# Side-chain swaps in a nanobody against a DUF4160 protein

The site on this DUF4160 domain-containing protein from Pseudomonadota posed a problem of mixed chemistry. Along a helix and its neighboring loops and strand, prolines, alanines, a leucine and aromatic rings lay among charged side chains. Covering nonpolar surface generally helps a binder, but taking water away from a charge is costly unless a polar partner replaces it.

Target sequence: MTTKYRFREKYRIQLREKDHPPPHVHLTGGGMDVMLSLETVEVMMGKAPPLIIKEALAWVSAHQMQLLEDWKRCYP

Starting nanobody (VHH): QVQLQESGGGLVQAGGSLRLSCAVSGSSIDDSIIDWYRQAPGKQRELVASLLSGSFTKYADSVKGRFTITRDNAKNTVYLQMNSLKPEDTAVYYCHALVEIDVEAFESADYWGQGTQVTVSS

Nothing was measured experimentally; all structures and binding effects were computational predictions. A script chose each swap and applied it to the best design so far, called the parent. Numbering is sequential along each chain and follows no antibody convention.

## 1. L52K

In the binder's CDR2, L52 lay against target E55 and A58 and made a backbone hydrogen bond to target R8. Swapping it for lysine gave a poorer predicted binder, and the starting design remained the parent.

The variant could not be placed reliably on the target. Although lysine might have paired with E55, the cost of confining a charge beside the helix may have outweighed that attraction.

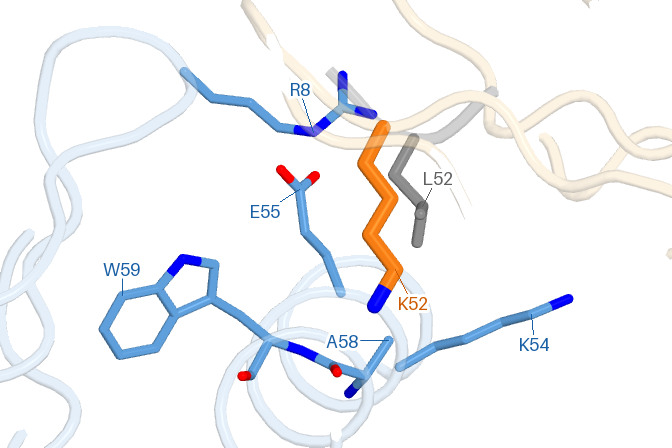
L52K laid onto the parent's pose, with the old side chain gray, the new one orange, and target residues including R8, E55 and A58 blue. In every panel, a dashed line is a polar contact in that particular model; the discussion ignores those that don't recur across predictions.

## 2. F56L

Leucine replaced the ring of binder F56, a CDR2 residue that rested on target A58, W59 and A62. The swap was disfavored by the calculation and dropped.

No dependable binding geometry emerged. Leucine is also hydrophobic, so the loss plausibly reflected its shorter reach and lack of a flat aromatic face.

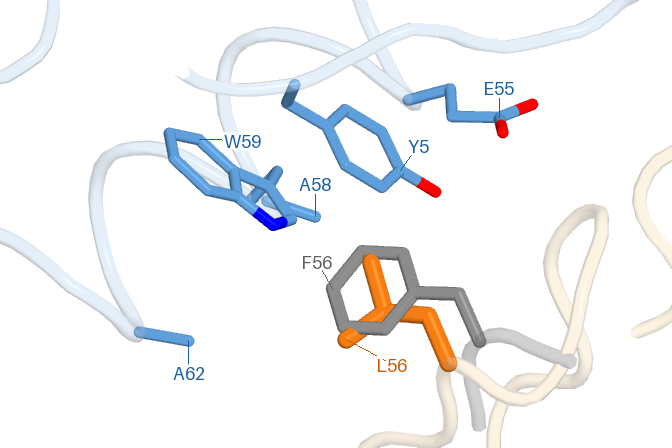
F56L beside target A58, W59 and A62.

## 3. S32A

Binder S32, in CDR1, hydrogen-bonded through its backbone to target R8. Removing its hydroxyl with alanine was predicted to be harmless, but offered no gain, and serine stayed.

A32 made the same bond. Because that interaction used the main chain, it probably had little need of the hydroxyl.

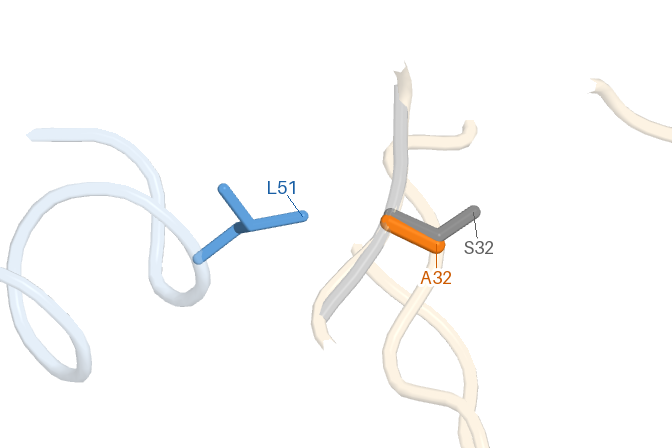
S32A with target L51.

## 4. K58L

This swap put leucine in place of binder K58, a CDR2 residue with no consistent target contact. The modelled interface improved, and the variant became the parent.

The new leucine grazed target A58 and A62, while binder F56 gained contact with target E55. A nonpolar side chain may have suited those alanines better than a charged one, though such light contact explained the gain only partly.

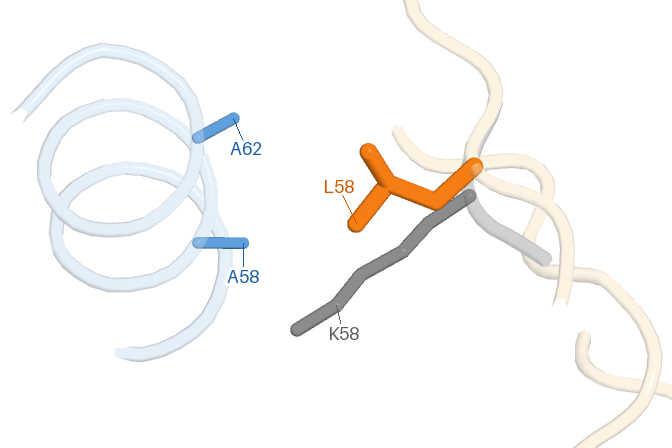
Binder swap K58L near target A58 and A62.

## 5. D31E

Binder D31 in CDR1, which only brushed target L51, was lengthened to glutamate. The variant was about as likely to bind as the parent, by the model, and was not kept.

E31 made glancing contact with target R8 and L51. The longer acid formed no steady salt bridge with the arginine, which may be why little changed.

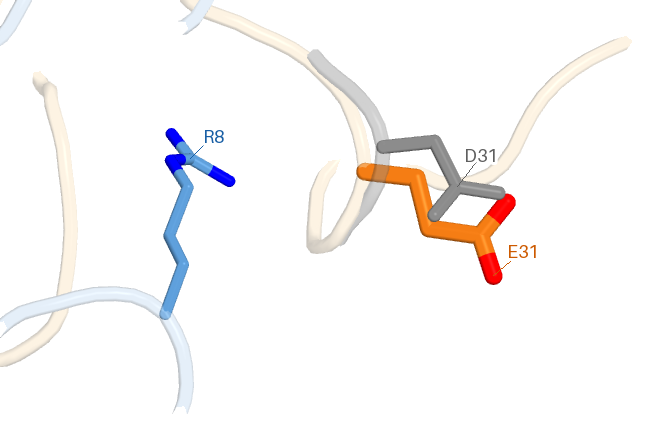
D31E with target R8.

## 6. F56W

In the current parent, binder F56 sat among target Y5, E55, A58 and W59. Enlarging it to tryptophan produced a far poorer predicted binder, so phenylalanine was retained.

The complex was too uncertain to assign contacts. Taken with the leucine result, this suggested a space fitted to a phenyl ring, where aromatic character could not compensate for extra bulk.

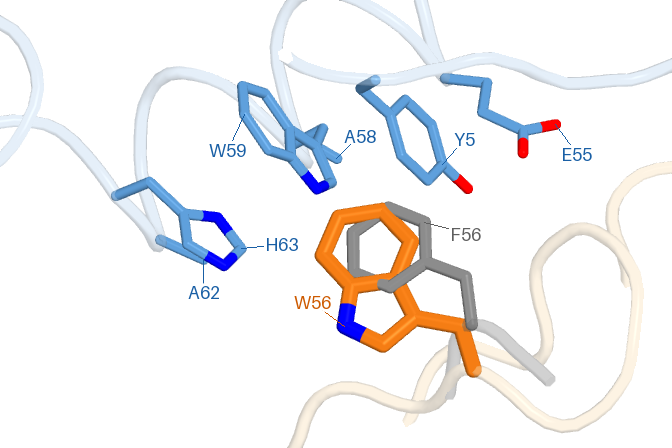
F56W among target Y5, E55, A58 and W59.

## 7. S108M

Methionine replaced binder S108, a small CDR3 residue lying against target P50. The calculation strongly disfavored the swap, and the parent stood.

No trustworthy placement was found. Serine already reached the rigid proline ring, so a longer side chain may have pushed CDR3 away from the start of the helix.

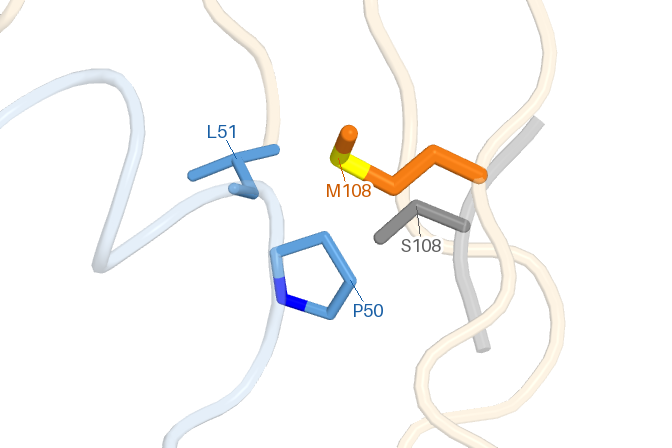
S108M beside target P50 and L51.

## 8. E100D

Binder E100 in CDR3 leaned on target L51 and was shortened to aspartate. The modelled interface was neither better nor worse, and glutamate stayed.

D100 still touched L51 and added a hydrogen bond to its backbone. That bond may only have repaid the cost of removing water from the partners, a common limit on the value of polar contacts.

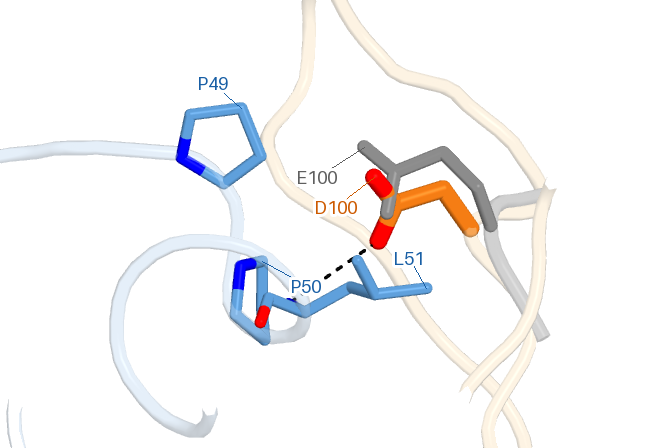
E100D near target P49, P50 and L51.

## 9. L52W

Tryptophan was tried at binder L52, which in this parent contacted target E55 and bonded through its backbone to target R8. The variant was less likely to bind, by the model, and was set aside.

Its position on the target was unresolved. The fused rings may have been too large to fit between CDR2 and the helix.

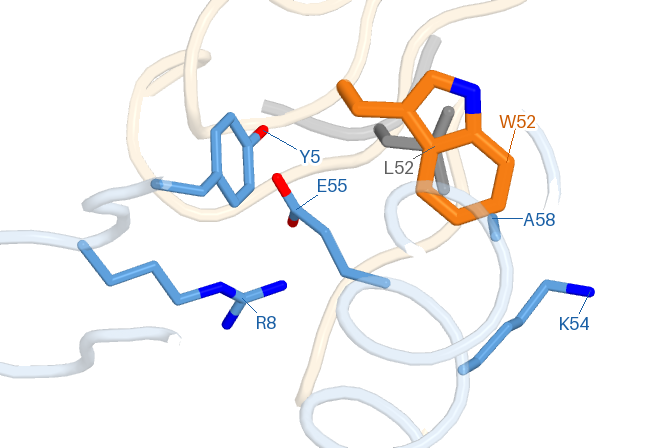
L52W with target R8, K54, E55 and A58.

## 10. L52I

The same binder leucine, with its contacts to target E55 and R8, was swapped for its isomer isoleucine. This was predicted to be harmful, and the parent was unchanged.

I52 kept those contacts and also touched target A58, but its neighbors suffered. Binder S32 lost its backbone bond to R8, and binder S53 lost both its hydrogen bond to target Y5 and its contact with R8. Branching next to the main chain probably shifted the surrounding loops.

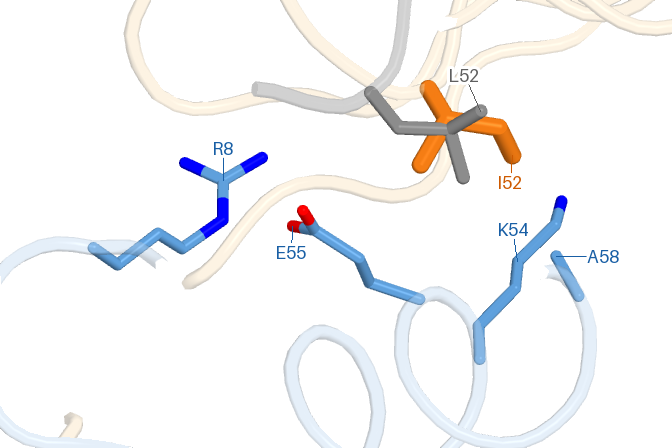
L52I beside target R8, K54, E55 and A58.

## 11. S108F

Binder S108, still against target P50, was changed to phenylalanine. The variant was much less likely to bind, by the model, and was discarded.

No reliable complex was obtained. Aromatic rings often stack well on proline, but they need room to do so. With flexible methionine and rigid phenylalanine faring alike, crowding was the simplest inference.

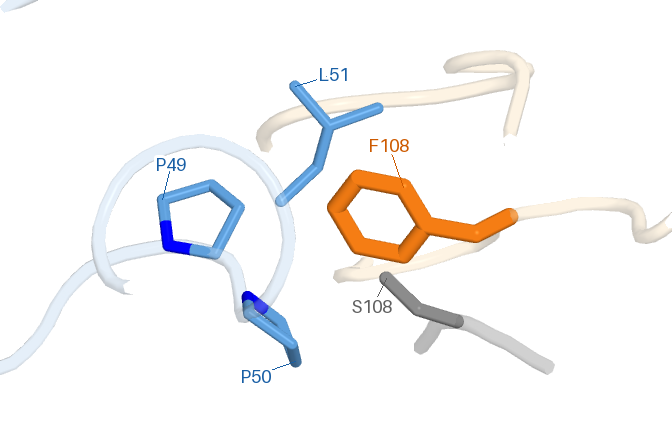
S108F near target P49, P50 and L51.

## 12. L98F

Phenylalanine replaced binder L98, which contacted target L51 and K54 from the base of CDR3. The result was a better predicted binder, and K58L+L98F became the parent.

F98 kept both partners and extended to target P50, which binder F106 now touched as well. The salt bridge from binder D35 to target K54 disappeared. Fuller nonpolar coverage of the helix's first turn appeared to be worth more than that ion pair.

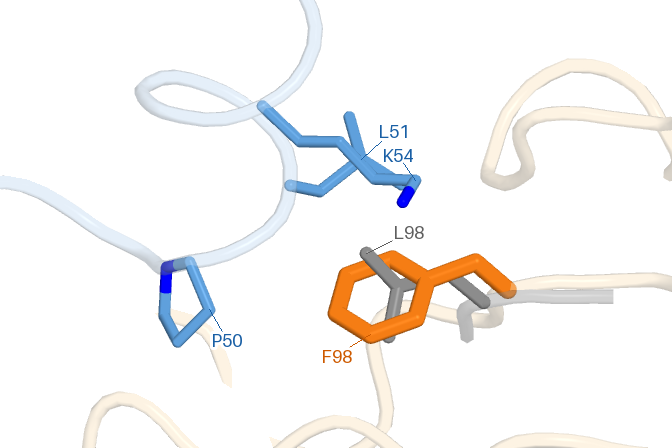
L98F with target P50, L51 and K54.

## 13. F56L

The leucine swap was repeated in the new parent, where binder F56 touched target Y5, A58, W59 and A62. The modelled interface deteriorated sharply, and F56 stayed.

L56 reached Y5 and W59 but neither alanine. Binder E100 regained contact with target L51 without rescuing the design. The smaller side chain seemed unable to span both the aromatic residues and the shallow alanine surface.

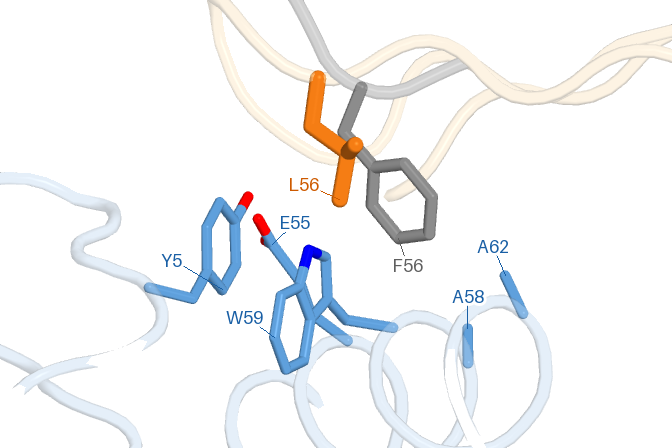
F56L among target Y5, A58, W59 and A62.

## 14. F56T

Small, polar threonine then replaced binder F56 at the same patch of target Y5, A58, W59 and A62. The swap was disfavored by the calculation and was not carried forward.

T56 contacted only Y5, to which it also hydrogen-bonded. Binder L58 settled onto target A58 and A62, and binder E100 met target L51, while binder L52 lost its backbone bond to target R8. The new contacts may have softened the loss of the ring, but the contact from this position to W59 was gone.

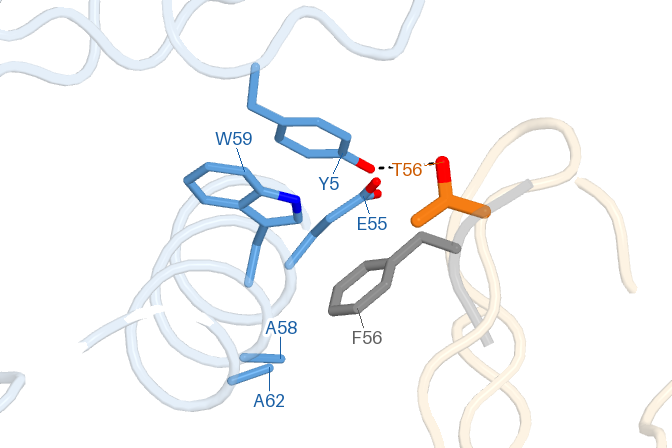
F56T with target Y5, A58, W59 and A62.

## 15. L52F

Binder L52, lying on target E55 with its backbone bonded to target R8, was swapped for phenylalanine. The calculation favored the change, making K58L+L98F+L52F the parent.

F52 covered target E55 and A58 and gave up the bond to R8. Reaching A58 could not be the whole explanation, since isoleucine had done that too. A flat, uncharged ring probably fitted the helix without isoleucine's early branch or tryptophan's bulk, although those swaps were tested in an earlier parent.

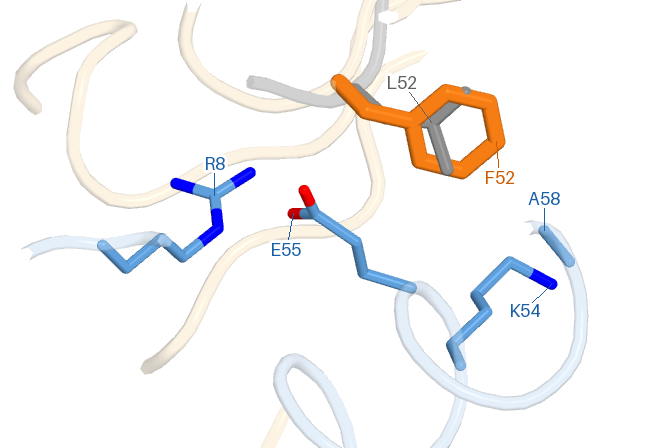
L52F beside target R8, K54, E55 and A58.

## 16. F106P

In CDR3, binder F106 stretched along target K47, A48, P49 and P50, where a loop entered the helix. Replacing it with proline was predicted to be harmful, and the parent was retained.

P106 touched only P49, and binder S108 lost contact with P50. Proline's compact ring likely covered too little of the loop, and its constrained backbone may also have reshaped CDR3.

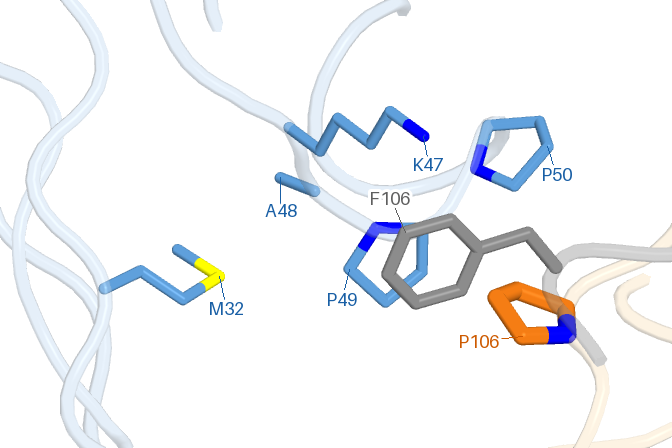
F106P along target K47, A48, P49 and P50.

## 17. V103Y

Tyrosine replaced binder V103, a CDR3 residue in marginal contact with target P49. The variant was a comparable predicted binder and was not adopted.

Y103 rested on P49 and hydrogen-bonded to target Y11. These added contacts did not explain the flat result; perhaps ordering a large side chain at the rim cost as much as it returned.

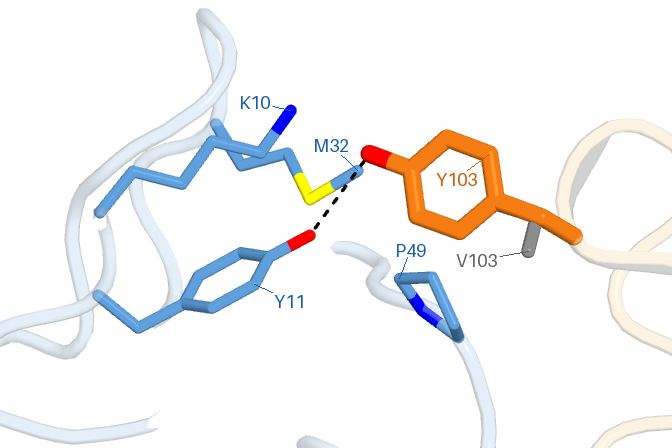
V103Y near target Y11 and P49.

## 18. F56L

With F52 now present in the binder, leucine again replaced F56, whose ring contacted target Y5, E55, A58 and W59. The swap was predicted to be very harmful and was rejected.

L56 kept the helix contacts but lost Y5. Elsewhere, binder D31 gained a salt bridge and binder S53 a hydrogen bond to target R8, and binder F52 reached target K54. Binder D30 and S32 lost their backbone bonds to R8, however, and binder I33 left E55. The interface appeared to have rearranged around the smaller residue without recovering its fit.

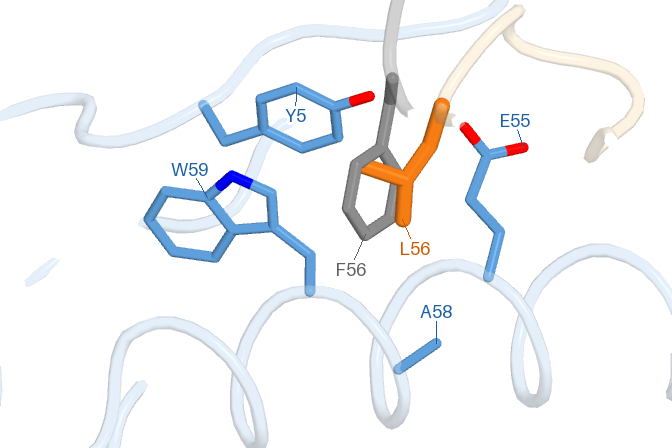
F56L beside target Y5, E55, A58 and W59.

## 19. F106G

Glycine removed the side chain of binder F106, which lay across target K47 through P50. The modelled interface deteriorated, and the parent stood.

G106 only skimmed P50, and binder S108 again lost its contact there. Flexible glycine and rigid proline had similar effects, pointing to the missing phenyl ring as the likely shared cause.

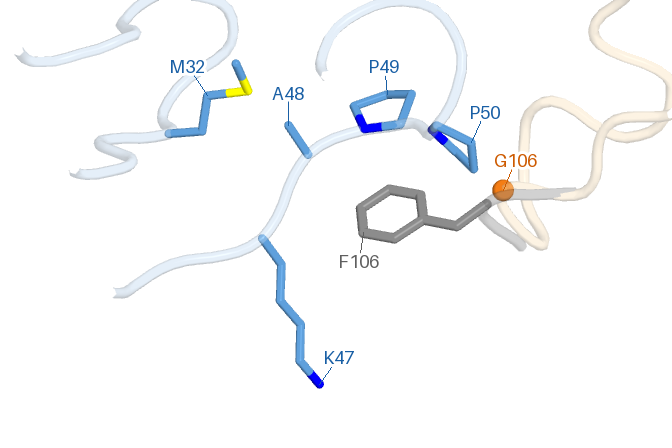
F106G along target K47, A48, P49 and P50.

## The final design

The best design overall carried K58L+L98F+L52F. It was a far better predicted binder than the starting nanobody, and its interface was modelled with confidence.

Final sequence: QVQLQESGGGLVQAGGSLRLSCAVSGSSIDDSIIDWYRQAPGKQRELVASLFSGSFTLYADSVKGRFTITRDNAKNTVYLQMNSLKPEDTAVYYCHAFVEIDVEAFESADYWGQGTQVTVSS

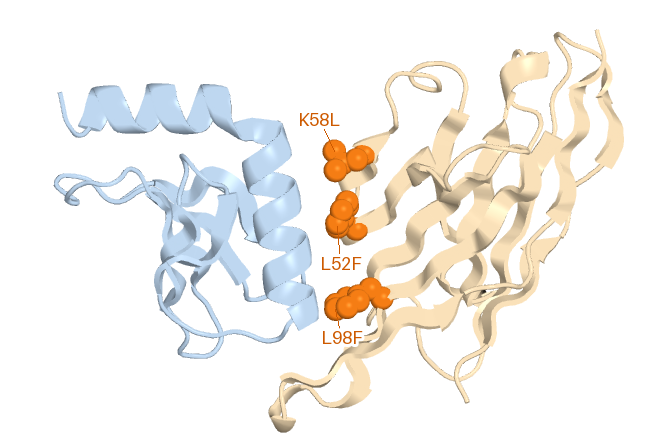
The whole final complex, with the target pale blue, the binder pale orange, and the side chains changed by K58L+L98F+L52F as orange spheres.

## What this target wants from a binder

The predictions favored phenyl rings spread along the target helix and the loop before it. From CDR2, binder F52 covered target E55 and A58, while binder F56 spanned target Y5, E55, A58 and W59. From CDR3, binder F98 covered target P50, L51 and K54, and binder F106 followed target K47 through P50. Nearby, leucine was preferred to lysine at binder position 58, and small serine was the best of the residues tried at 108.

Other contacts completed the modelled interface. The backbones of binder D30 and S32 bonded to target R8, binder S53 hydrogen-bonded to target E55, and binder I33 lay against the helix. Of these, only S32 was swapped, so the side-chain preferences of the rest remained untested.

The predictions argued against bulk at binder position 108, tryptophan at 52 or 56, lysine or isoleucine at 52, and removal of the phenyl ring at 56 or 106. Extra hydrogen bonds from positions 100 and 103 brought no clear benefit. Overall, the calculation favored nonpolar side chains of closely fitting size and shape, even at the price of a salt bridge or a backbone hydrogen bond.